Engineer: The target is cytotoxic T-lymphocyte protein 4 from Pipridae: MLSILVTMGFLCTATASAEVMEVTQPAMVLANRQGVASLVCTYKHIGNAKEIRVTLLKQTGDGFTEICAATYTSELKTFRVEAVMQCHISPGRNNVTLTLAGLQASDTGLYVCKMERMYPPPYFTNMGNGTHLYVIDKEKTMSYYWSLCENAF

The starting nanobody, numbered sequentially along its chain, is: QVQLQESGGGLVQAGGSLRLSCAASGRTFNLIWMGWFRQAPGKEREFVATVSKSLGSIVYADFVKGRFTLSRDNAKNMVYLQMNSLKPEDTAVYYCGALGDGTYYGSYGAEEYWGQGTQVTVSS

This is the structural model for those sequences.
């Protein structure tokens, strides 16, 4: 037993994710009464990326629907902006803030932030664990929505 | 999809020069970057030089040390690698590589494209 086969194989296995890009996002966000919500996606270990793309995905059944996306530079200039709803993307050094507007109760759901290192090589990507976005109907009380949240947690 | 075709490889003596060309065809509108990589026998493919379509900025591997110059012709979707002061250790198959963003056409995520490679051999 040996040798070091274990070391080589173990190093490949154990270190495969050692410096993998990490993406974090809040567990929950509530839209305000004007139908606006902000979600901050934070990332680590992207290296000296010069072009980064952020994509916000909404879970729909078995898959995801792209809500909005943008590419931005290290100087925080955005381009290649795409959105299917009102979405403002404000990049920072190690985070990006996505602000959704015009939200309705039907927009309640799980939203996942995907971060991609576009340039220079190598290309890599990762996703956050998701944010539960809750949009409150004006005619309902906060206690009703808290009951729903307690059952979901 | 994007297809990449390299040309310009060959045999050259140490200290000599070669110019590699790469032509991109297909859905080139959504390219993010193009560039050159190389692979010597028994080694992994390594980065040489790339250029961003959007930024126009060029990144070189450290071993280049000014010996290679990347340039492009956007109208023809071409990138070129001028290799000067060639050394025997530059002997490798040189691959053109590119990254394309599929989201413009409903695809999710980026895709890497590779040419078939062109051999560069530098004799001592």
């Amino acid at each position: 037993m040996l040798s070091i086969l274990v070391t080589m194989g173990f190093l490949c296995t154990a270190t495969a994710s050692a410096e993998v890009m990490e993406v974090t996002q809040p567990a929950m966000v509530l839209a305000n009464r004007q139908g606006v919500a902000s979600l901050v996606c934070t990332y680590k270990h992207i290296g000296n990326a010069k072009e980064i793309r952020v994509t916000l995905l909404k879970q729909t059944g078995d898959g995801f629907t792209e809500i909005c996306a943008a590419t931005y530079t290290s100087e925080l200039k955005t381009f290649r902006v795409e959105a299917v709803m009102q979405c403002h993307i404000s990049p920072g050094r190690n985070n990006v803030t996505l602000t959704l507007a015009g939200l309705q109760a039907s927009d309640t759901g799980l939203y996942v932030c995907k971060m991609e290192r576009m340039y220079p090589p190598p290309y890599f990507t990762n996703m956050g664990n998701g944010t539960h976005l809750y949009v409150i109907d004006k005619e309902k009380t906060m206690s009703y929505y808290w009951s729903l949240c307690e059952n979901a947690f | 999809q994007v297809q990449l075709q390299e040309s310009g490889g060959g045999l050259v003596q140490a200290g000599g020069s070669l110019r590699l060309s790469c032509a991109a065809s297909g859905r080139t509108f959504n390219l993010i970057w193009m560039g050159w990589f190389r692979q010597a026998p028994g080694k992994e493919r390594e980065f040489v030089a790339t250029v961003s379509k959007s930024l126009g900025s060029i990144v070189y591997a450290d071993f280049v040390k000014g010996r290679f110059t990347l340039s492009r012709d956007n109208a023809k979707n071409m990138v070129y690698l001028q290799m000067n002061s060639l050394k025997p250790e530059d002997t490798a198959v040189y691959y053109c590589g590119a990254l394309g963003d599929g989201t413009y056409y409903g695809s999710y995520g980026a895709e890497e494209y590779w040419g078939q490679g062109t051999q560069v051999t530098v004799s001592s």

Analyst: All structures and binding changes here are computed predictions, not measurements.

Engineer: What does Ser52→Tyr + Ser54→Tyr + Ile58→Gly + Val59→Gly do in the binder's CDR2?

Analyst: It is predicted to be very harmful. Originally, Ser52 hydrogen-bonds to target Glu51 and Tyr119, Ser54 rests against target Phe79, and Val59 against target Lys50 and Tyr119. Tyrosines might crowd this region while glycines loosen it, but the variant has no reliable placement to confirm that.

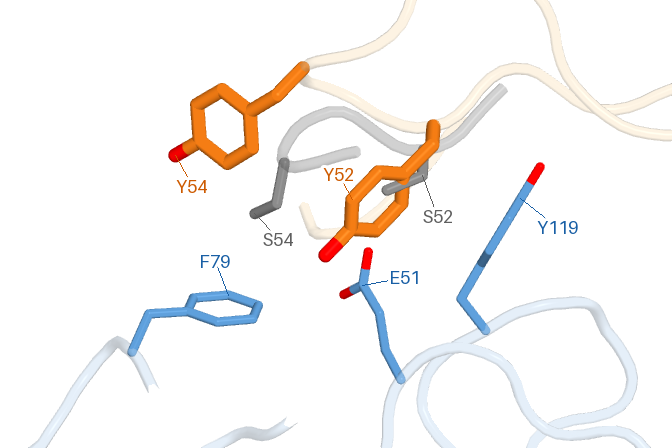
Ser52→Tyr + Ser54→Tyr are overlaid on the incumbent's pose, old side chains gray and new orange, with target Glu51, Phe79 and Tyr119 blue. These views use one predicted model apiece and draw its polar contacts as dashes; the text follows the consensus of the predictions, so the two can differ.

Engineer: And Leu55→Pro + Val59→Phe, with Tyr104→Leu in CDR3?

Analyst: A large predicted loss, leaving the binding geometry uncertain. Leu55 normally leans on target Glu51. Proline could distort that loop, or phenylalanine could overfill Val59's space.

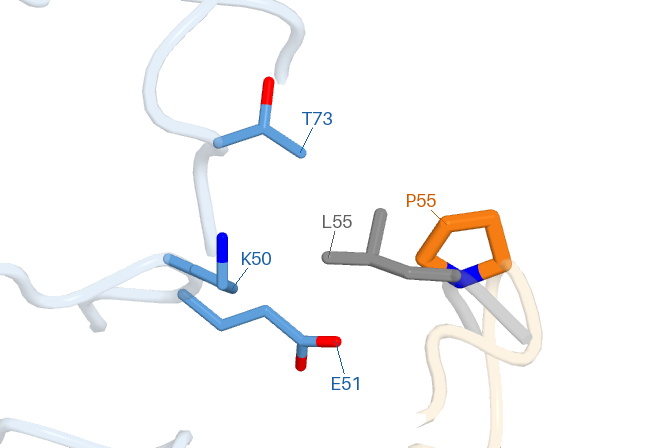
Leu55→Pro is overlaid on the incumbent's pose near target Lys50, Glu51 and Thr73.

Engineer: How about Thr50→Ile + Ile58→Trp + Val59→Leu + Thr103→Asn?

Analyst: Predicted binding suffers badly, and no dependable complex emerges. Thr50, in CDR2, hydrogen-bonds to target Tyr119 and touches target Pro121. Isoleucine lacks its hydroxyl, a plausible cost that this trial cannot isolate.

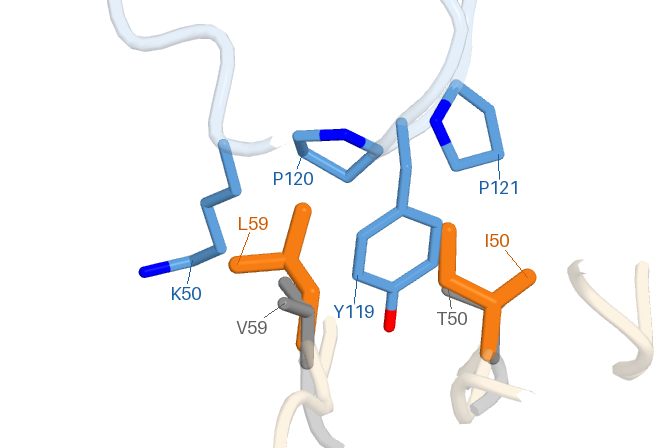
Thr50→Ile + Val59→Leu are overlaid on the incumbent's pose near target Lys50, Tyr119 and Pro121.

Engineer: What about Ser52→Phe + Ser57→Ile?

Analyst: The pair is predicted to be very harmful. Both serines make backbone hydrogen bonds with target Tyr119. The new contacts are uncertain, but phenylalanine cannot replace Ser52's hydrogen bond to target Glu51, and extra bulk may displace the loop.

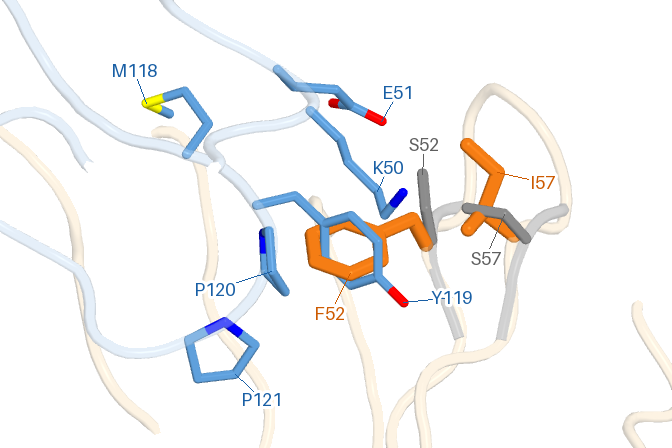
Ser52→Phe + Ser57→Ile are overlaid on the incumbent's pose near target Glu51 and Tyr119.

Engineer: How does Leu55→Val + Asp101→Gly + Tyr104→Val fare?

Analyst: It is predicted to be harmless, about level with the start, which remains the incumbent. Val55 only grazes target Glu51, Gly101 gives up a salt bridge with target Arg80, and Val104 drops marginal contacts. Why these losses cost so little is unclear.

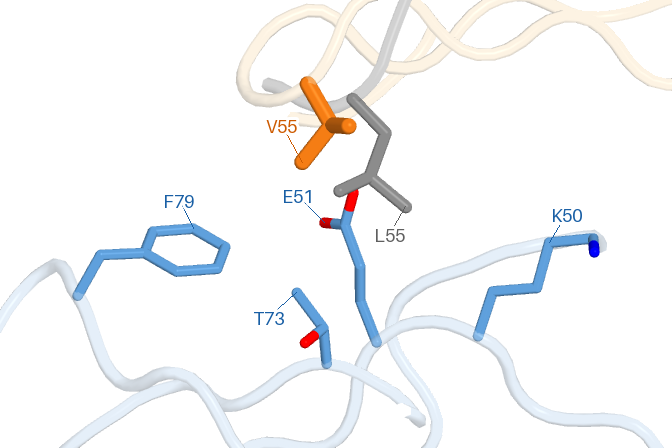
Leu55→Val is shown with target Glu51, Thr73 and Phe79.

Engineer: And Val51→Ile + Ile58→Leu + Leu99→Lys?

Analyst: That brings a large predicted loss. Leu99, in CDR3, lies against target Met118 and Tyr123; lysine keeps only Tyr123. Binder Trp33 also loses its hydrogen bond to the Met118 backbone, and Leu55 leaves target Glu51. Positions 51 and 58 remain peripheral, so a charge on this hydrophobic patch is the likeliest cause.

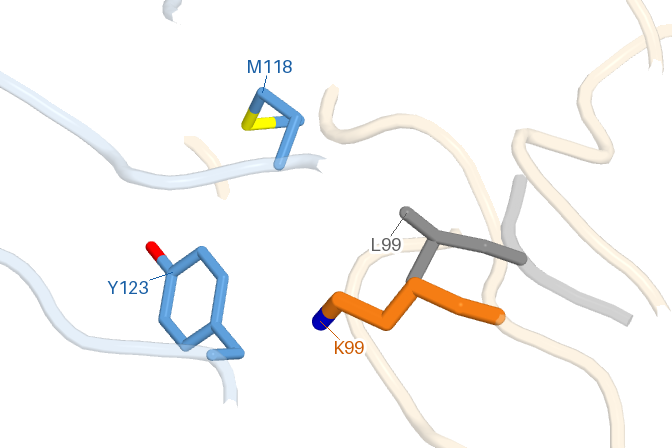
Leu99→Lys is shown with target Met118 and Tyr123.

Engineer: What comes of Asn30→Gln + Ser54→Ile + Leu55→His + Ile58→Phe?

Analyst: They are predicted to be harmful. Ile54 still meets target Phe79, His55 reaches target Thr73 as well as Glu51, and binder Tyr108 gains a hydrogen bond to the target's Phe64 backbone. The other two positions hardly engage. These contacts don't explain the decline.

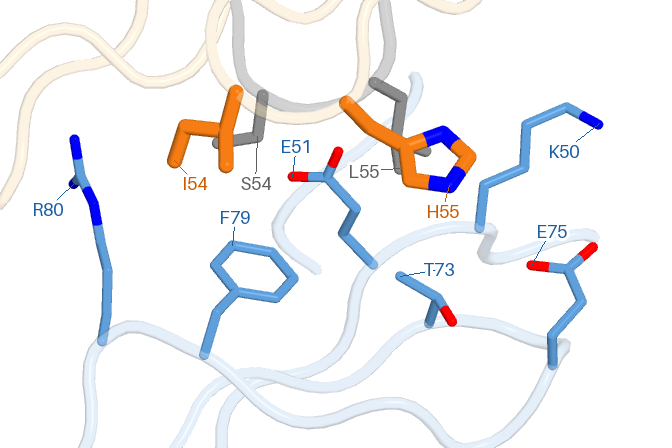
Leu55→His + Ser54→Ile appear with target Glu51, Thr73 and Phe79.

Engineer: And Trp33→Leu in CDR1, with Val51→Ile + Leu55→Phe?

Analyst: The predicted loss is large, with no trustworthy placement. Besides bonding to the target's Met118 backbone, Trp33 covers target Tyr119 and Pro121. Leucine has neither its ring NH nor its broad face, which probably contributes.

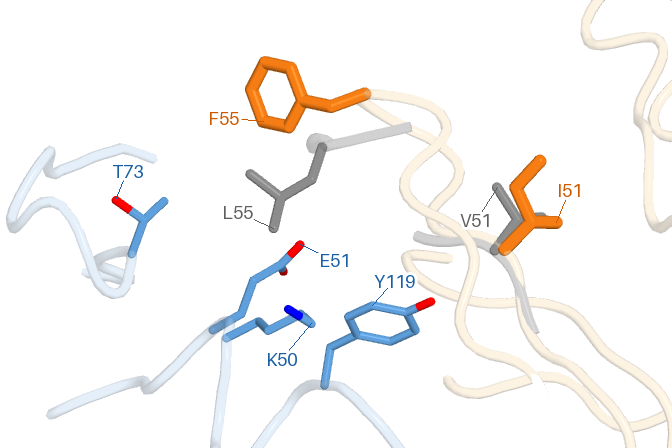
Leu55→Phe + Val51→Ile are overlaid on the incumbent's pose near target Glu51, Thr73 and Tyr119.

Engineer: What about Leu55→Ile + Asp101→Glu + Thr103→Tyr + Glu112→Thr?

Analyst: This set is predicted to be helpful and becomes the incumbent. In CDR3, Thr103 only brushes target Glu66, whereas the longer tyrosine hydrogen-bonds to target Glu66 and Glu82. Ile55 stays against target Glu51, Glu101 preserves the salt bridge to target Arg80, and Thr112 remains marginal. Tyrosine's reach is a plausible explanation, though no trial isolates it.

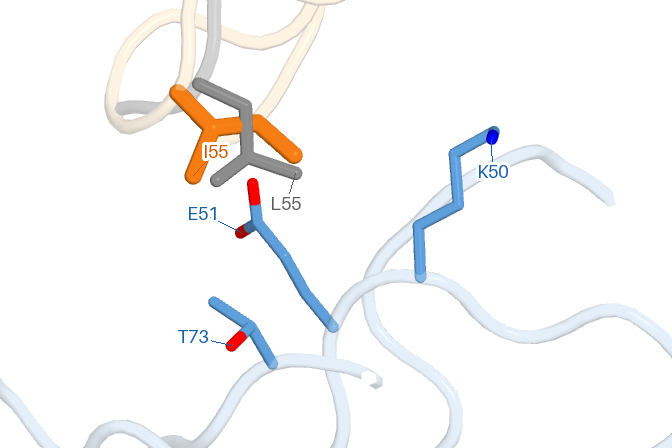
Leu55→Ile is shown with target Lys50, Glu51 and Thr73.

Engineer: How does Ser54→Arg + Ala110→Val do on that background?

Analyst: It gives a predicted gain, and both carry forward. Arg54 keeps target Phe79, adds a salt bridge to target Glu51, and lies along target Arg80 despite their like charges. Val110 offers target Tyr123 a larger hydrophobic partner. Elsewhere, binder Ser52 gains a backbone bond to target Tyr119, Val59 reaches target Pro120, and Tyr108 meets target Arg53. Either substitution could be responsible.

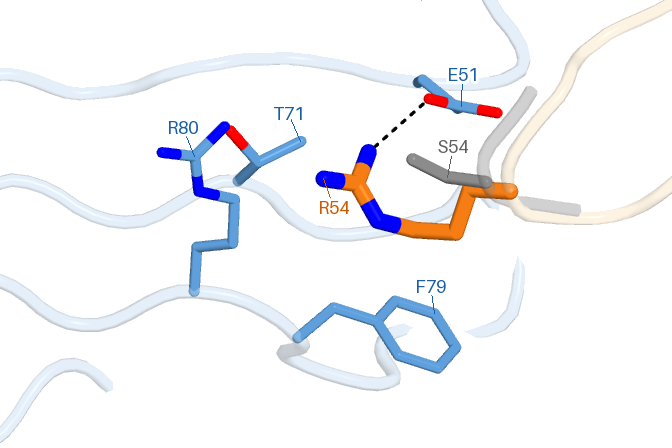
Ser54→Arg is shown with target Glu51, Phe79 and Arg80.

Engineer: And Ser52→Glu + Ser57→Met + Tyr108→Phe?

Analyst: They are predicted to be very harmful. Glu52 puts a negative charge beside target Glu51, where serine offers a hydrogen bond, and binder Arg54 and Ile55 both lose their hold on that glutamate, suggesting repulsion. Met57 retains the backbone bond to target Tyr119, but Phe108 leaves target Arg53.

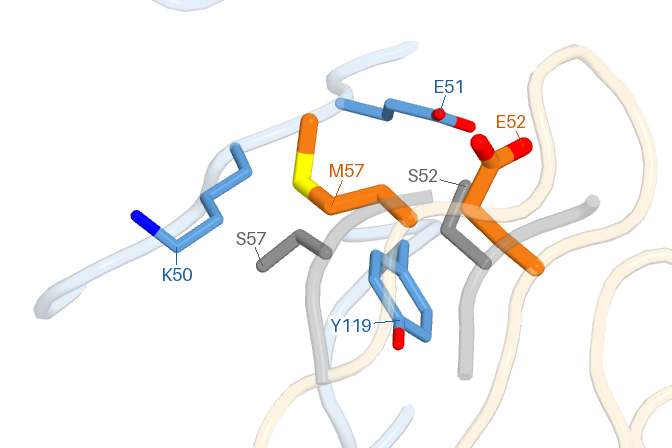
Ser52→Glu + Ser57→Met appear with target Lys50, Glu51 and Tyr119.

Engineer: What happens with Thr50→Ile + Leu99→Phe + Tyr103→Phe?

Analyst: A large predicted loss follows, and the complex is poorly defined. Two hydroxyls disappear: Thr50's, which bonds to target Tyr119, and Tyr103's, at a position now bonding to target Arg53, Glu66 and Glu82. Phe99 might also crowd target Met118.

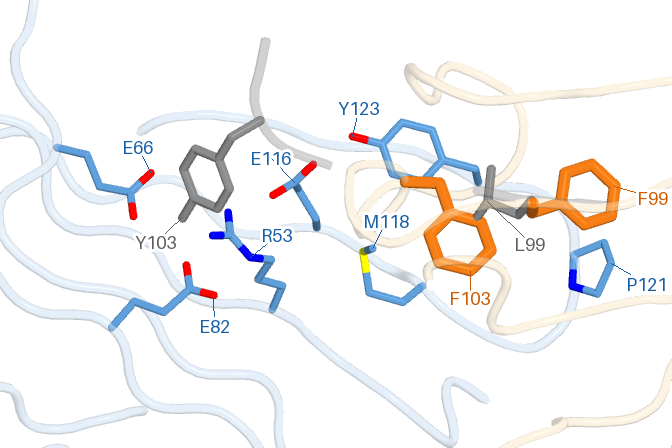
Tyr103→Phe + Leu99→Phe are overlaid on the incumbent's pose near target Glu66, Glu82, Met118 and Tyr123.

Engineer: What about Asn30→Ser + Ile32→Val + Met34→Ile, all in CDR1?

Analyst: They are predicted to be helpful and join the incumbent. Val32 touches target Met118 as isoleucine does, while positions 30 and 34 still make no lasting contact. Binder Glu101 now reaches Met118 too, but Arg54 loses its salt bridge and Tyr103 its bond to target Glu82. The contacts don't readily explain the gain; the loop may simply settle better.

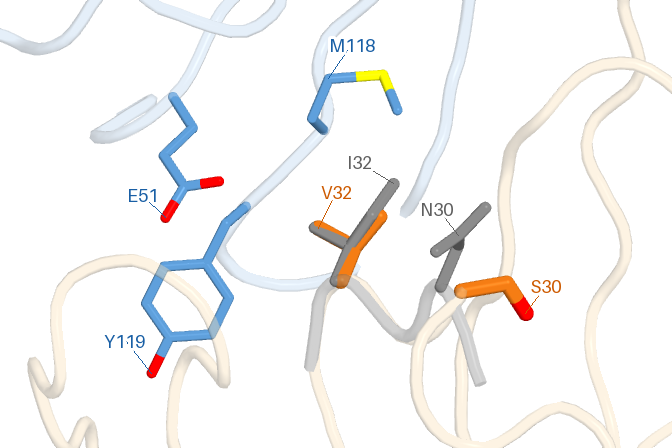
Ile32→Val + Asn30→Ser appear with target Glu51, Met118 and Tyr119.

Engineer: And Trp33→Leu + Ser57→Leu + Val110→Phe?

Analyst: The combination is predicted to be very harmful, with no reliable bound arrangement. Losing tryptophan's grip on target Met118, Tyr119 and Pro121 is again suspect, though Leu57 could crowd target Tyr119, and Phe110 target Tyr123.

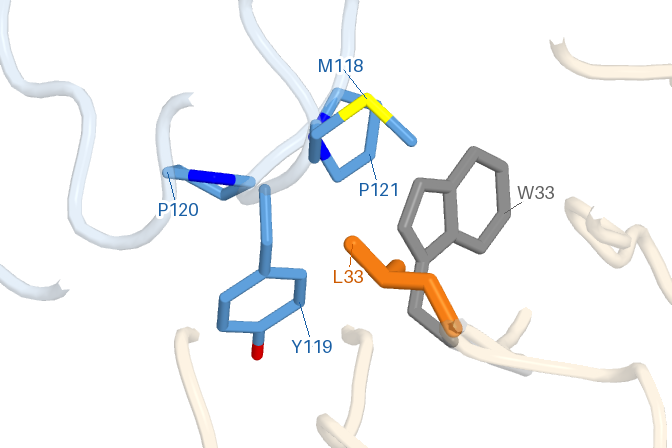
Trp33→Leu is overlaid on the incumbent's pose near target Met118, Tyr119 and Pro121.

Engineer: How about Ser52→Arg + Arg54→Ser + Ile55→Gln + Gly102→Thr?

Analyst: That is a large predicted loss. Arg52 forms a salt bridge with target Glu51, but Ser54 releases target Phe79 and Arg80, and Gln55 merely skims Glu51. Binder Thr50 loses its hydrogen bonds to target Tyr119, and Val32 leaves target Met118. A new charge pair apparently cannot offset that disruption.

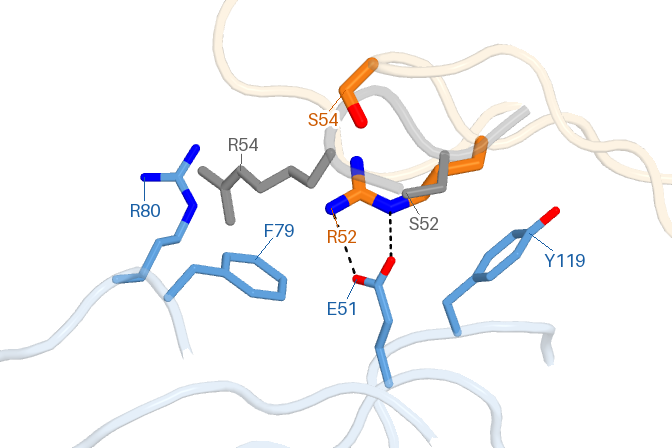
Ser52→Arg + Arg54→Ser appear with target Glu51, Phe79, Arg80 and Tyr119.

Engineer: Which design is best overall?

Analyst: The incumbent, carrying Asn30→Ser + Ile32→Val + Met34→Ile + Ser54→Arg + Leu55→Ile + Asp101→Glu + Thr103→Tyr + Ala110→Val + Glu112→Thr. Its interface is confidently modelled, with a large predicted gain over the start. Its sequence is: QVQLQESGGGLVQAGGSLRLSCAASGRTFSLVWIGWFRQAPGKEREFVATVSKRIGSIVYADFVKGRFTLSRDNAKNMVYLQMNSLKPEDTAVYYCGALGEGYYYGSYGVETYWGQGTQVTVSS

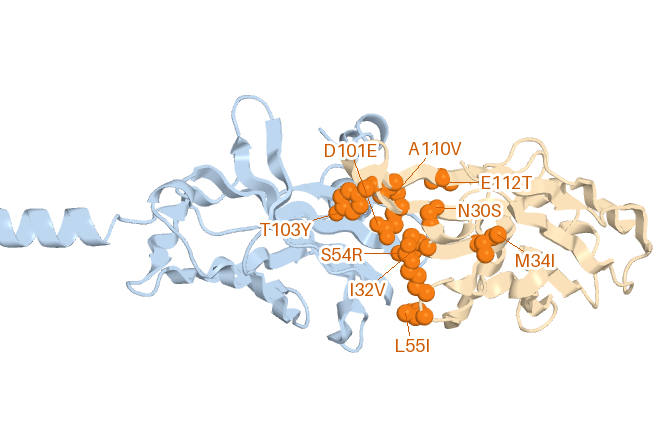
The final complex shows the target pale blue, the binder pale orange, and side chains differing from the start as orange spheres.

Engineer: What does this target want from a binder?

Analyst: The predictions favor hydrophobic cover for target Met118, Tyr119, Pro121 and Tyr123, supplied by binder Trp33, framework Phe37 and Phe47, and aliphatic side chains at 32, 59, 99 and 110. They also favor small polar residues at binder 50, 52 and 57, which hydrogen-bond to target Tyr119.

Around that core, the preferred design sets Arg54 and Ile55 against target Phe79, Glu101 against target Arg80, and Tyr103 against target Glu66 and Glu82, although the salt bridge from 101 looks dispensable in the starting background.

The predictions disfavor designs with bulk or charge at binder 52, larger hydrophobic residues at 57, or replacements for Trp33, Thr50, Val59 or Leu99. Every trial combines substitutions, so each single-position preference remains an inference.